Nanobody substitutions against an Lrp/AsnC family regulator

The starting design is a nanobody (VHH) that sits across a helix and a strand of its target, an Lrp/AsnC family transcriptional regulator from an Actinomycetes bacterium. All structures and outcomes here are computer predictions, untested by experiment.

Target sequence, possibly a single domain: MRTAYILIQRDEIRDPLAPTLRAVPGVITADDVMGPYDAIVLAKHDPFERPIADVVEDIQRLPGVTRALVASVVSSVISLVEDPDHLTRATA

Starting binder: EVQLVESGGGLVQAGGSLGLSCSASGLTISTYTMGWYRQAPGKQREFVARIFRKGDTRYADTVKGRFTISRDNAKNTVYLQMNSLKPEDTAVYYCSSWDPYGNDYWGQGTLVTVSS

The two are predicted to dock like this:
Amino acid sequence: MRTAYILIQRDEIRDPLAPTLRAVPGVITADDVMGPYDAIVLAKHDPFERPIADVVEDIQRLPGVTRALVASVVSSVISLVEDPDHLTRATA
Amino acid sequence: EVQLVESGGGLVQAGGSLGLSCSASGLTISTYTMGWYRQAPGKQREFVARIFRKGDTRYADTVKGRFTISRDNAKNTVYLQMNSLKPEDTAVYYCSSWDPYGNDYWGQGTLVTVSS
């Protein structure tokens, strides 16, 4: 069993998305957020029984969800920049 | 190398129909979520339609009942049938393949103009 974060964009529906997200099989936590994304999910998955792509597709089947994208967690980026356009970020 | 190439765009009268095609190479469309997005001048790109790996579909509310996404896995091609077209449907239409890890592929787009 593995975990991943999923970043979610929606159209302009005003209902909180997190309660609906929590009902999707594999979702551990879901929170509505402000910023360029509208919700963040922590999900569990299993490459043989329920791969992450299945969880993401089930989220994308929900009304109003326009995009869902896996966000990988890294502990640090030793590389050249702390805030790059295309690199994952380390957090303090 | 992955390429998605849209075709079928053009000028059409309001109330008319137009079919778009997206030919894929370098990936097998049946193993990806495939979709159509559109962008009108001065607006953000918006979701139009999606076909999931199992073959089920989802549509934006603005096109539901008028547009149909489909695919032919043997031809590795995704389609968008657009019926009852309105001037508000005027946009560049993009085919996309979706990678859950952020490596989306996009075509160059095909222009659809709906005249009143």

Residues are numbered sequentially along each chain, without an antibody numbering scheme. The binder's CDR2 faces the target helix around E57, Q60 and R61. Its CDR3 reaches from that helix to the target strand running from T66 to V70, while framework residues Y37 and F47 meet target T66. Each design makes substitutions in the parent sequence, the best binder up to that point, and is compared with it.

Design 1. Q: What do R50D and F52V do together in CDR2? A: They are predicted to diminish binding greatly. In the parent, binder R50 rests against target Q60 and hydrogen-bonds to the T66 backbone, while binder F52 covers target E57, Q60 and R61. The variant cannot be placed reliably. Shorter side chains may leave this surface uncovered, but their effects cannot be separated.

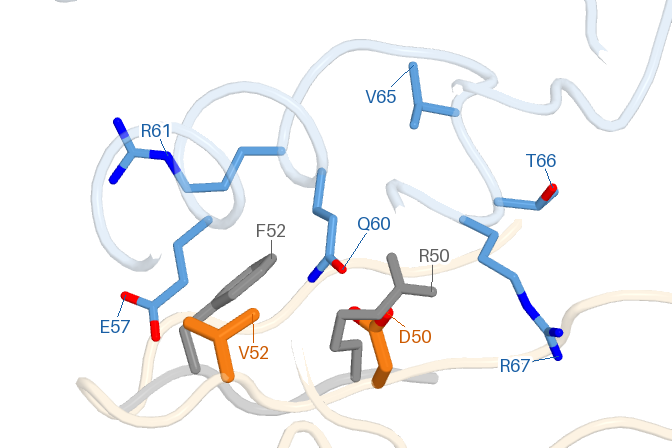
R50D and F52V near target E57, Q60, R61 and T66, with old side chains gray, new ones orange and target residues blue. Only one of the repeated predictions is pictured each time, with dashes for its possible hydrogen bonds; a bond that most other predictions lack is treated as absent in the text.

Design 2. Q: How does CDR3 respond to P100R with D104N? A: The pair comes out far behind in the prediction. Binder P100 touches target A53 and shares a backbone hydrogen bond with V70, and binder D104 forms a salt bridge with target R67. The new arrangement is uncertain. Losing either proline's rigidity or aspartate's charge could be responsible.

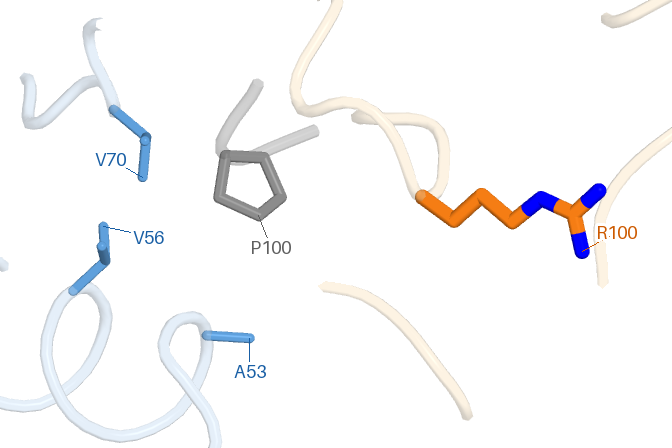
P100R, laid onto the parent's pose, with target A53, V56 and V70.

Design 3. Q: What follows from T31S in CDR1 and R58N in CDR2? A: This design comes out ahead in the prediction and becomes the parent sequence, carrying both substitutions forward. Neither residue at binder position 31 keeps a lasting contact. Binder R58 lies against target R61 and hydrogen-bonds to the Q60 and V65 backbones, whereas N58 keeps only the Q60 bond. Removing a positive charge beside target R61 may help, though neither substitution can be credited alone.

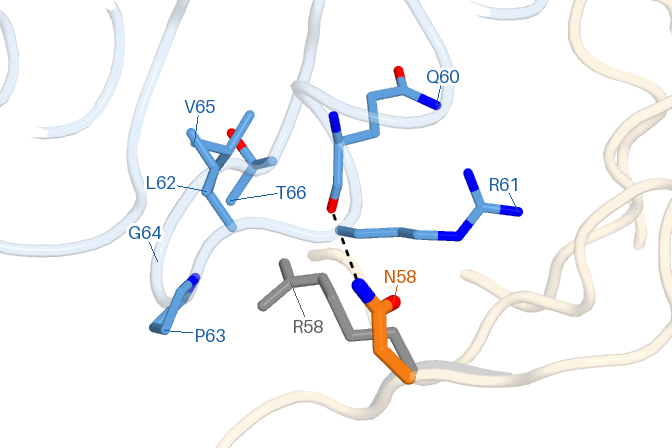
R58N beside the target stretch from Q60 to T66.

Design 4. Q: What happens with T33G in CDR1 and R50E in CDR2? A: The pair is predicted to diminish binding sharply. Binder T33 hydrogen-bonds to target E57, and in this parent R50 bonds to the backbones of target V65 and T66. No dependable placement emerges for the variant. Glycine has no hydroxyl to offer, and glutamate may repel backbone carbonyls, so either could contribute.

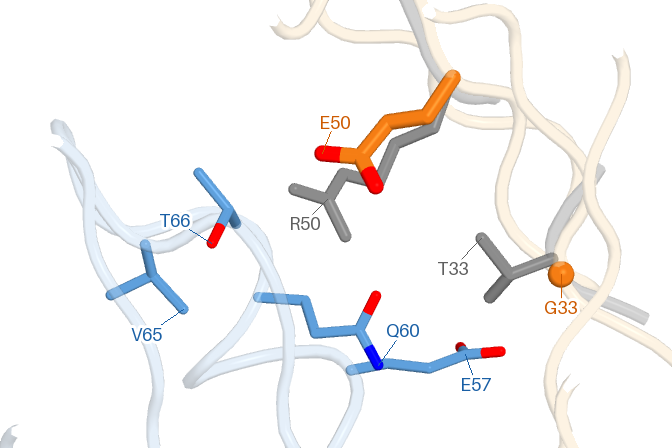
T33G and R50E with target E57, Q60, V65 and T66.

Design 5. Q: What is the effect of K54R in CDR2? A: It falls far behind in the prediction. Binder K54 only grazes target R61, and the arginine replacing it finds no consistent partner. The charge is unchanged, and these contacts do not explain so large a loss.

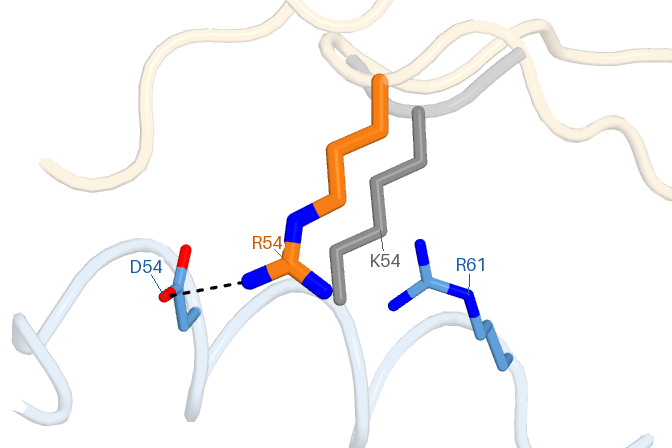
Binder K54R with target D54 and R61.

Design 6. Q: How does F52L fare in CDR2? A: Predicted binding is greatly diminished. The phenylalanine ring lies over target E57, Q60 and R61, but with leucine the binder's position becomes uncertain. Since leucine is also hydrophobic, the ring's broad, flat shape probably matters: it can cover the carbon-rich stems of these polar side chains.

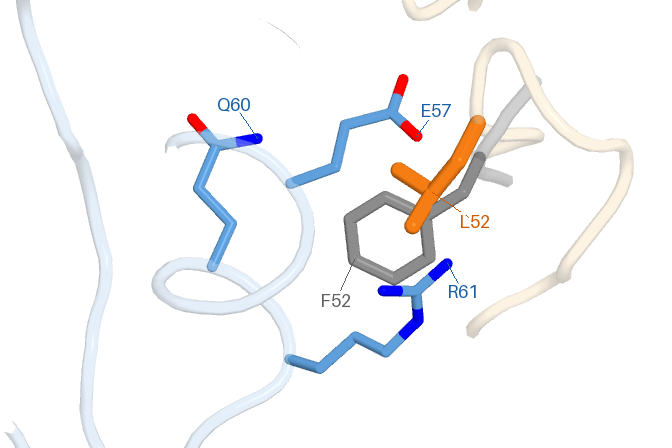
F52L with target E57, Q60 and R61.

Design 7. Q: What does Y101I do in CDR3? A: It comes out behind in the prediction. Binder Y101 nestles against target I52 and V70, whereas isoleucine merely brushes V70. Binder R53 also loses its contact with target A53. The shorter, branched side chain seems unable to span this hydrophobic patch.

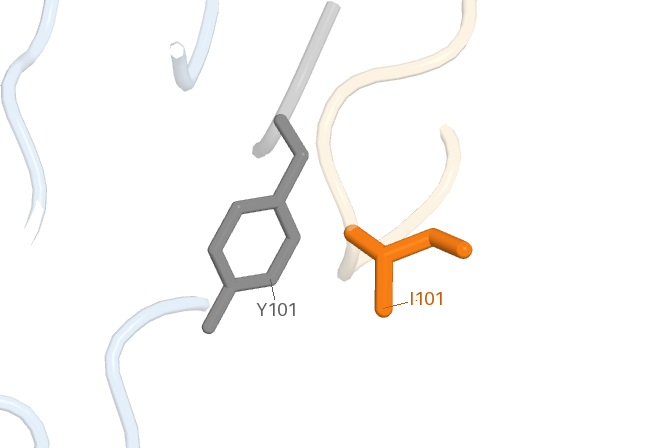
Y101I, with the old binder laid onto the new pose and no target residue near enough to draw.

Design 8. Q: What comes of R50L in CDR2? A: Predicted binding is essentially unchanged, and the parent keeps R50. Leucine still leans on target Q60 but gives up arginine's hydrogen bonds to the V65 and T66 backbones. This suggests that contact with Q60 is enough here. The earlier acidic replacements may supply it poorly, although both came with another substitution.

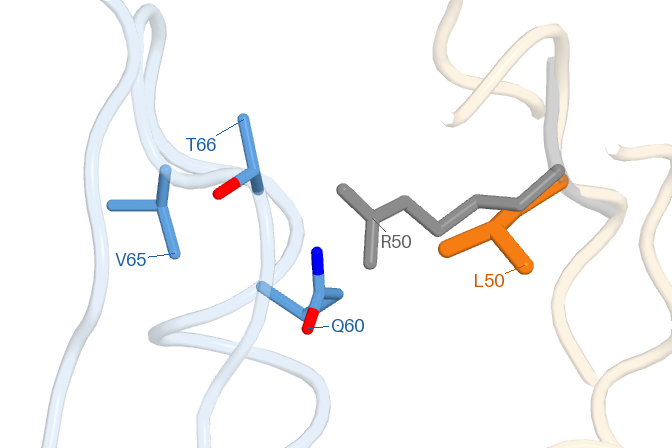
R50L with target Q60, V65 and T66.

Design 9. Q: What is the result of R53M in CDR2? A: It is predicted to diminish binding severely. Binder R53 lies along target A53 and E57, forms salt bridges with D54 and E57, and bonds to E57 through its own backbone. With methionine, the model settles on no trustworthy arrangement. A long nonpolar chain appears to be a poor match for this acidic patch.

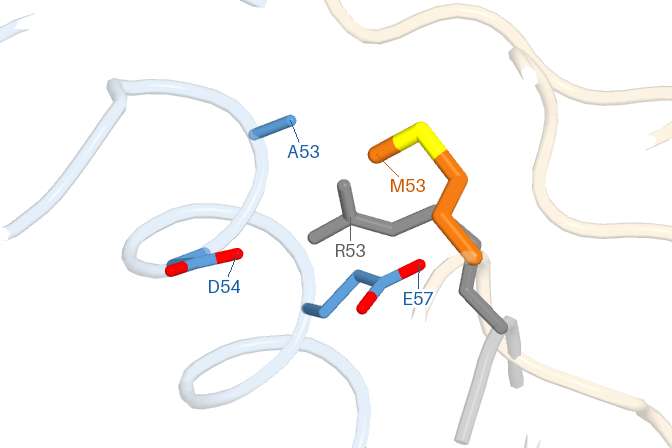
R53M with target A53, D54 and E57.

Design 10. Q: And R53H, at the same position? A: Histidine ends up far behind the parent in the prediction, with no reliable placement. It is shorter than arginine and mostly uncharged at neutral pH, so it probably cannot reproduce the salt bridges to target D54 and E57.

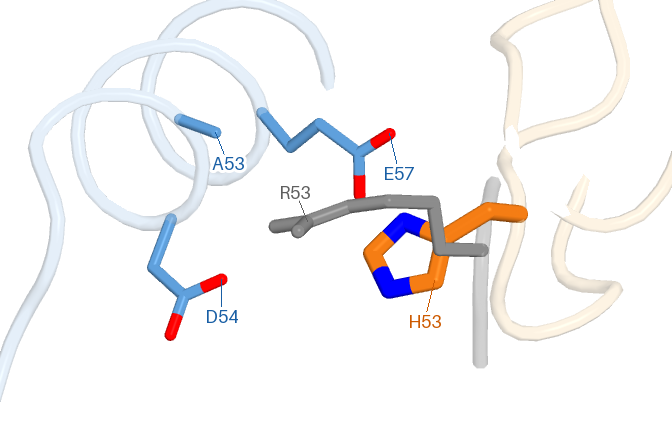
R53H with target A53, D54 and E57.

Design 11. Q: How does F52N compare with the parent's CDR2? A: It comes out far behind in the prediction. A small polar amide replaces the ring spanning target E57, Q60 and R61, and the binding arrangement is left unresolved. As with leucine, the likely problem is the loss of a broad aromatic surface.

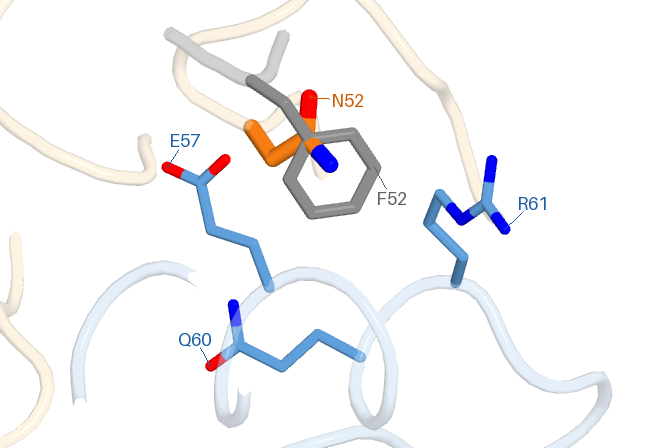
F52N with target E57, Q60 and R61.

Design 12. Q: What does R53K do in CDR2? A: Lysine is predicted to diminish binding greatly. It retains the positive charge that arginine presents to target D54 and E57, yet the binder cannot be positioned with confidence. Charge alone seems insufficient, perhaps because arginine's wide guanidinium group is better shaped to engage both acids.

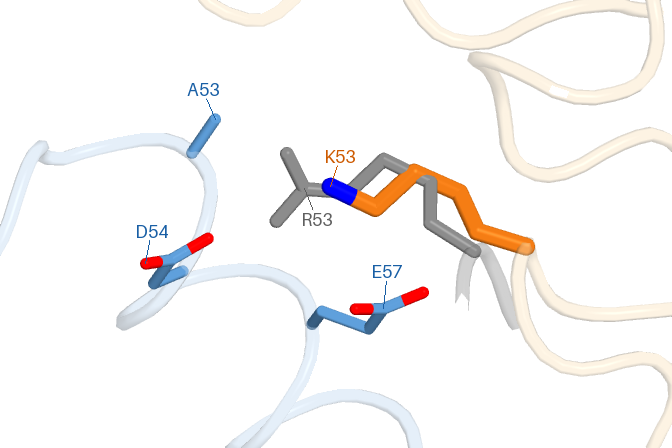
R53K with target A53, D54 and E57.

Design 13. Q: What changes with N58Q in CDR2? A: The design comes out behind in the prediction. Binder N58 hydrogen-bonds to the backbone of target Q60, while the longer glutamine bonds to that of R61 instead. Binder R50 also loses its bond to target V65. The extra carbon may put the amide in a less favorable spot.

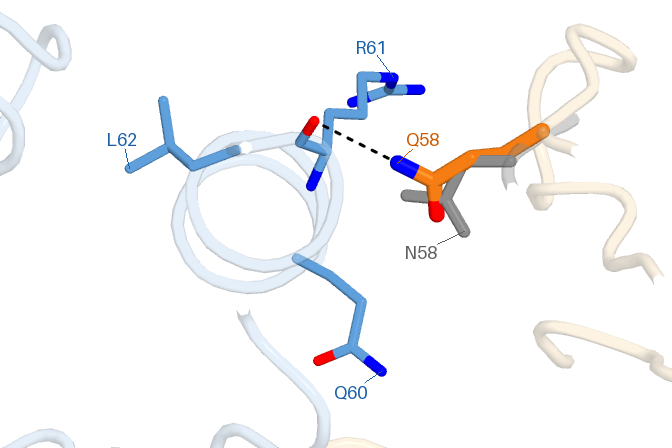
N58Q with target Q60, R61 and L62.

Design 14. Q: What if F52L in CDR2 accompanies P100E in CDR3? A: Predicted binding diminishes steeply. Binder F52 covers the target helix, and P100 touches target A53 and V56 while bonding to the V70 backbone. The variant has no clear placement. F52L alone already causes a large drop, so little can be concluded about the glutamate.

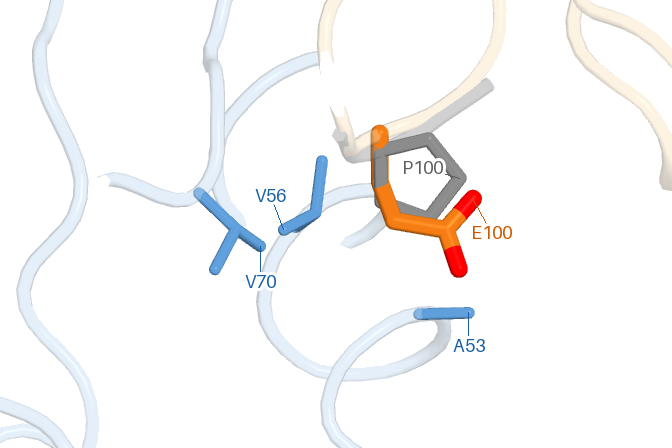
P100E with target A53, V56 and V70.

Design 15. Q: How does W98F play out in CDR3? A: It is predicted to boost binding greatly and is carried into the new parent sequence. Binder W98 presses against target V56 and Q60, whereas phenylalanine only skims Q60 and R67. Lighter contact does not itself explain the gain. One possibility is that the smaller ring lets the surrounding loop seat more comfortably.

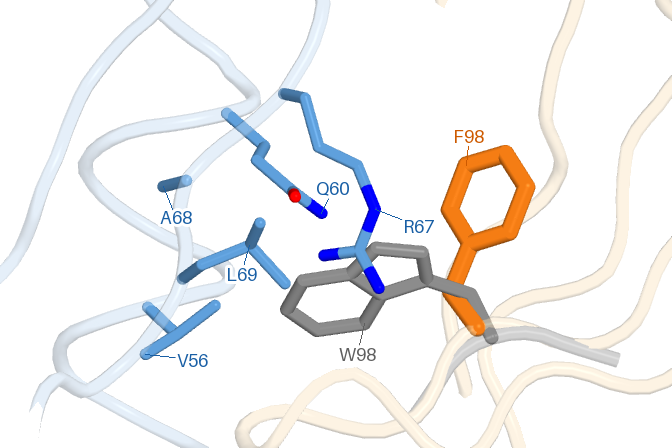
W98F with target V56, Q60, R67, A68 and L69.

Design 16. Q: What do T33N in CDR1 and Y101L in CDR3 do together? A: The prediction puts them far behind. Binder T33 bonds to target E57 and Y101 covers target I52 and V70, but the variant's contacts cannot be read reliably. Leucine may cover that patch poorly, as isoleucine does, though the asparagine could share responsibility.

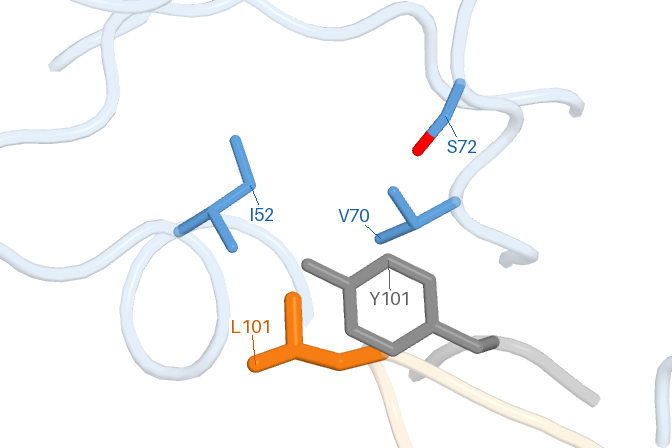
Y101L with target I52, V70 and S72.

Design 17. Q: How do D56L and N58L affect CDR2? A: Together they are predicted to diminish binding substantially. Both leucines lie against target R61, replacing binder D56's salt bridge to it and N58's bond to the Q60 backbone. Binder F47 loses contact with target T66, and binder R50 with target Q60 and V65. A new salt bridge from binder K54 to target D54 does not make up the difference. This edge appears to prefer polar partners, though neither substitution is isolated.

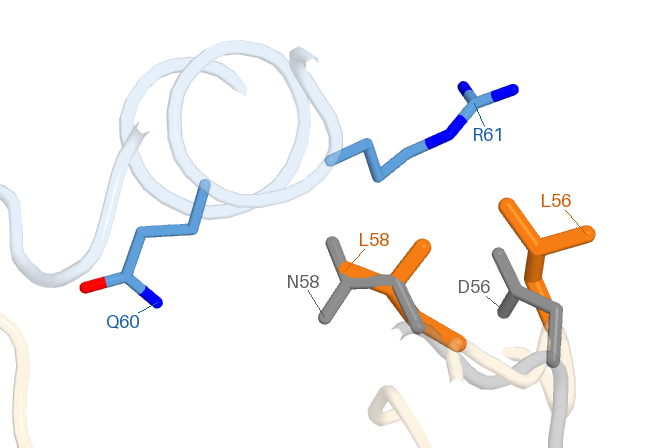
D56L and N58L with target Q60 and R61.

Design 18. Q: What happens with G102H in CDR3? A: It lands far behind in the prediction. Binder G102 lightly touches target R67 and L69, while histidine holds no persistent contact, although binder P100 gains one with target V70. The contacts leave the loss largely unexplained, but the loop may need glycine's small size or backbone freedom.

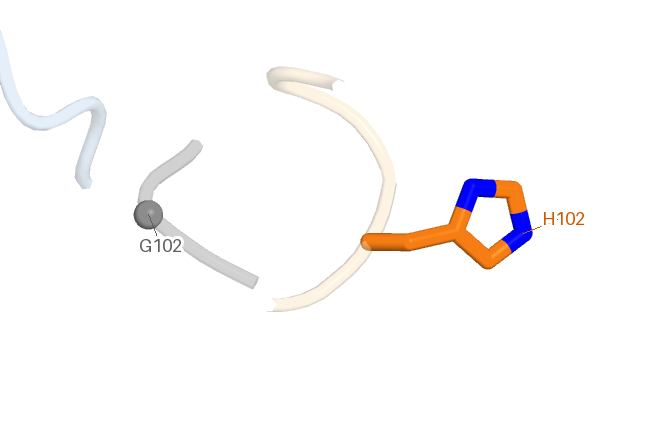
G102H, with the old binder laid onto the new pose and no target residue within drawing range.

Design 19. Q: What is the effect of R53T in CDR2? A: Threonine comes out behind in the prediction. It keeps arginine's contact and backbone bond with target E57 and adds a side-chain hydrogen bond there, but loses the salt bridges and the contact with target A53. Its hydroxyl may partly compensate. The loss is milder than with methionine, histidine or lysine, although those are substitutions in a different parent.

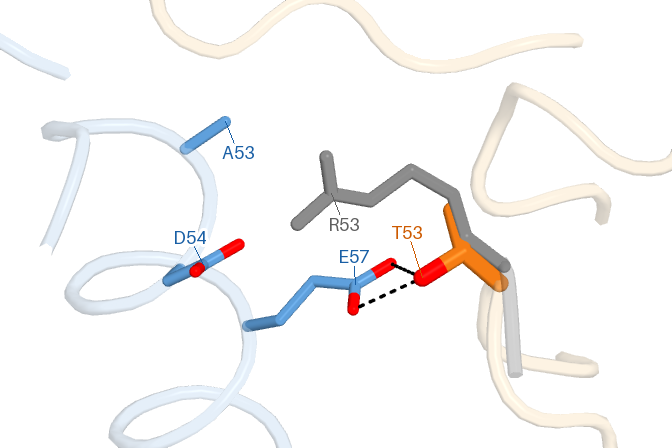
R53T with target A53, D54 and E57.

The best design overall is design 15, which carries T31S, R58N and W98F. It comes out far ahead of the start in the prediction, with moderate confidence in the modelled interface.

Final binder: EVQLVESGGGLVQAGGSLGLSCSASGLTISSYTMGWYRQAPGKQREFVARIFRKGDTNYADTVKGRFTISRDNAKNTVYLQMNSLKPEDTAVYYCSSFDPYGNDYWGQGTLVTVSS

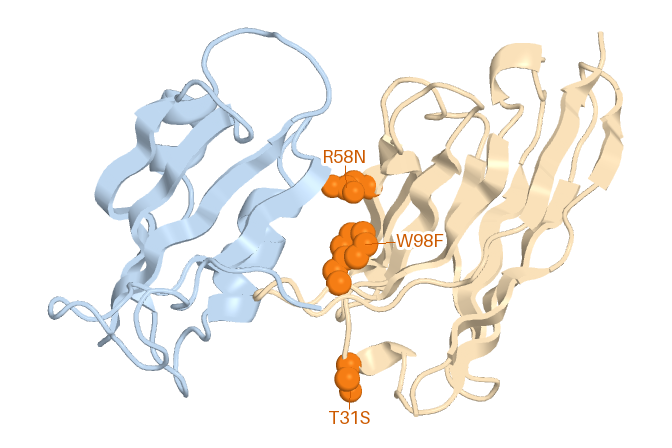
The final complex, with the target pale blue, the binder pale orange and side chains that differ from the start as orange spheres.

On the target helix, the predictions favor arginine at binder position 53 for the acidic D54 and E57, and phenylalanine at 52 across E57, Q60 and R61. They favor keeping polar partners nearby: binder D56 for target R61, the short amide of N58 for the Q60 backbone, and T33 for E57, though D56 and T33 are only ever changed alongside another residue. Binder position 50 accepts arginine or leucine against target Q60.

Toward the strand, the predictions favor phenylalanine over tryptophan at binder position 98, tyrosine at 101 for target I52 and V70, and glycine at 102. The final model also keeps binder P100 against target A53, V56 and V70, D104 paired with target R67, and Y37 and F47 at target T66, none of them varied alone. The predictions argue against removing the rings at binder positions 52 and 101, replacing R53, enlarging G102, or assuming that a swap between lysine and arginine is harmless.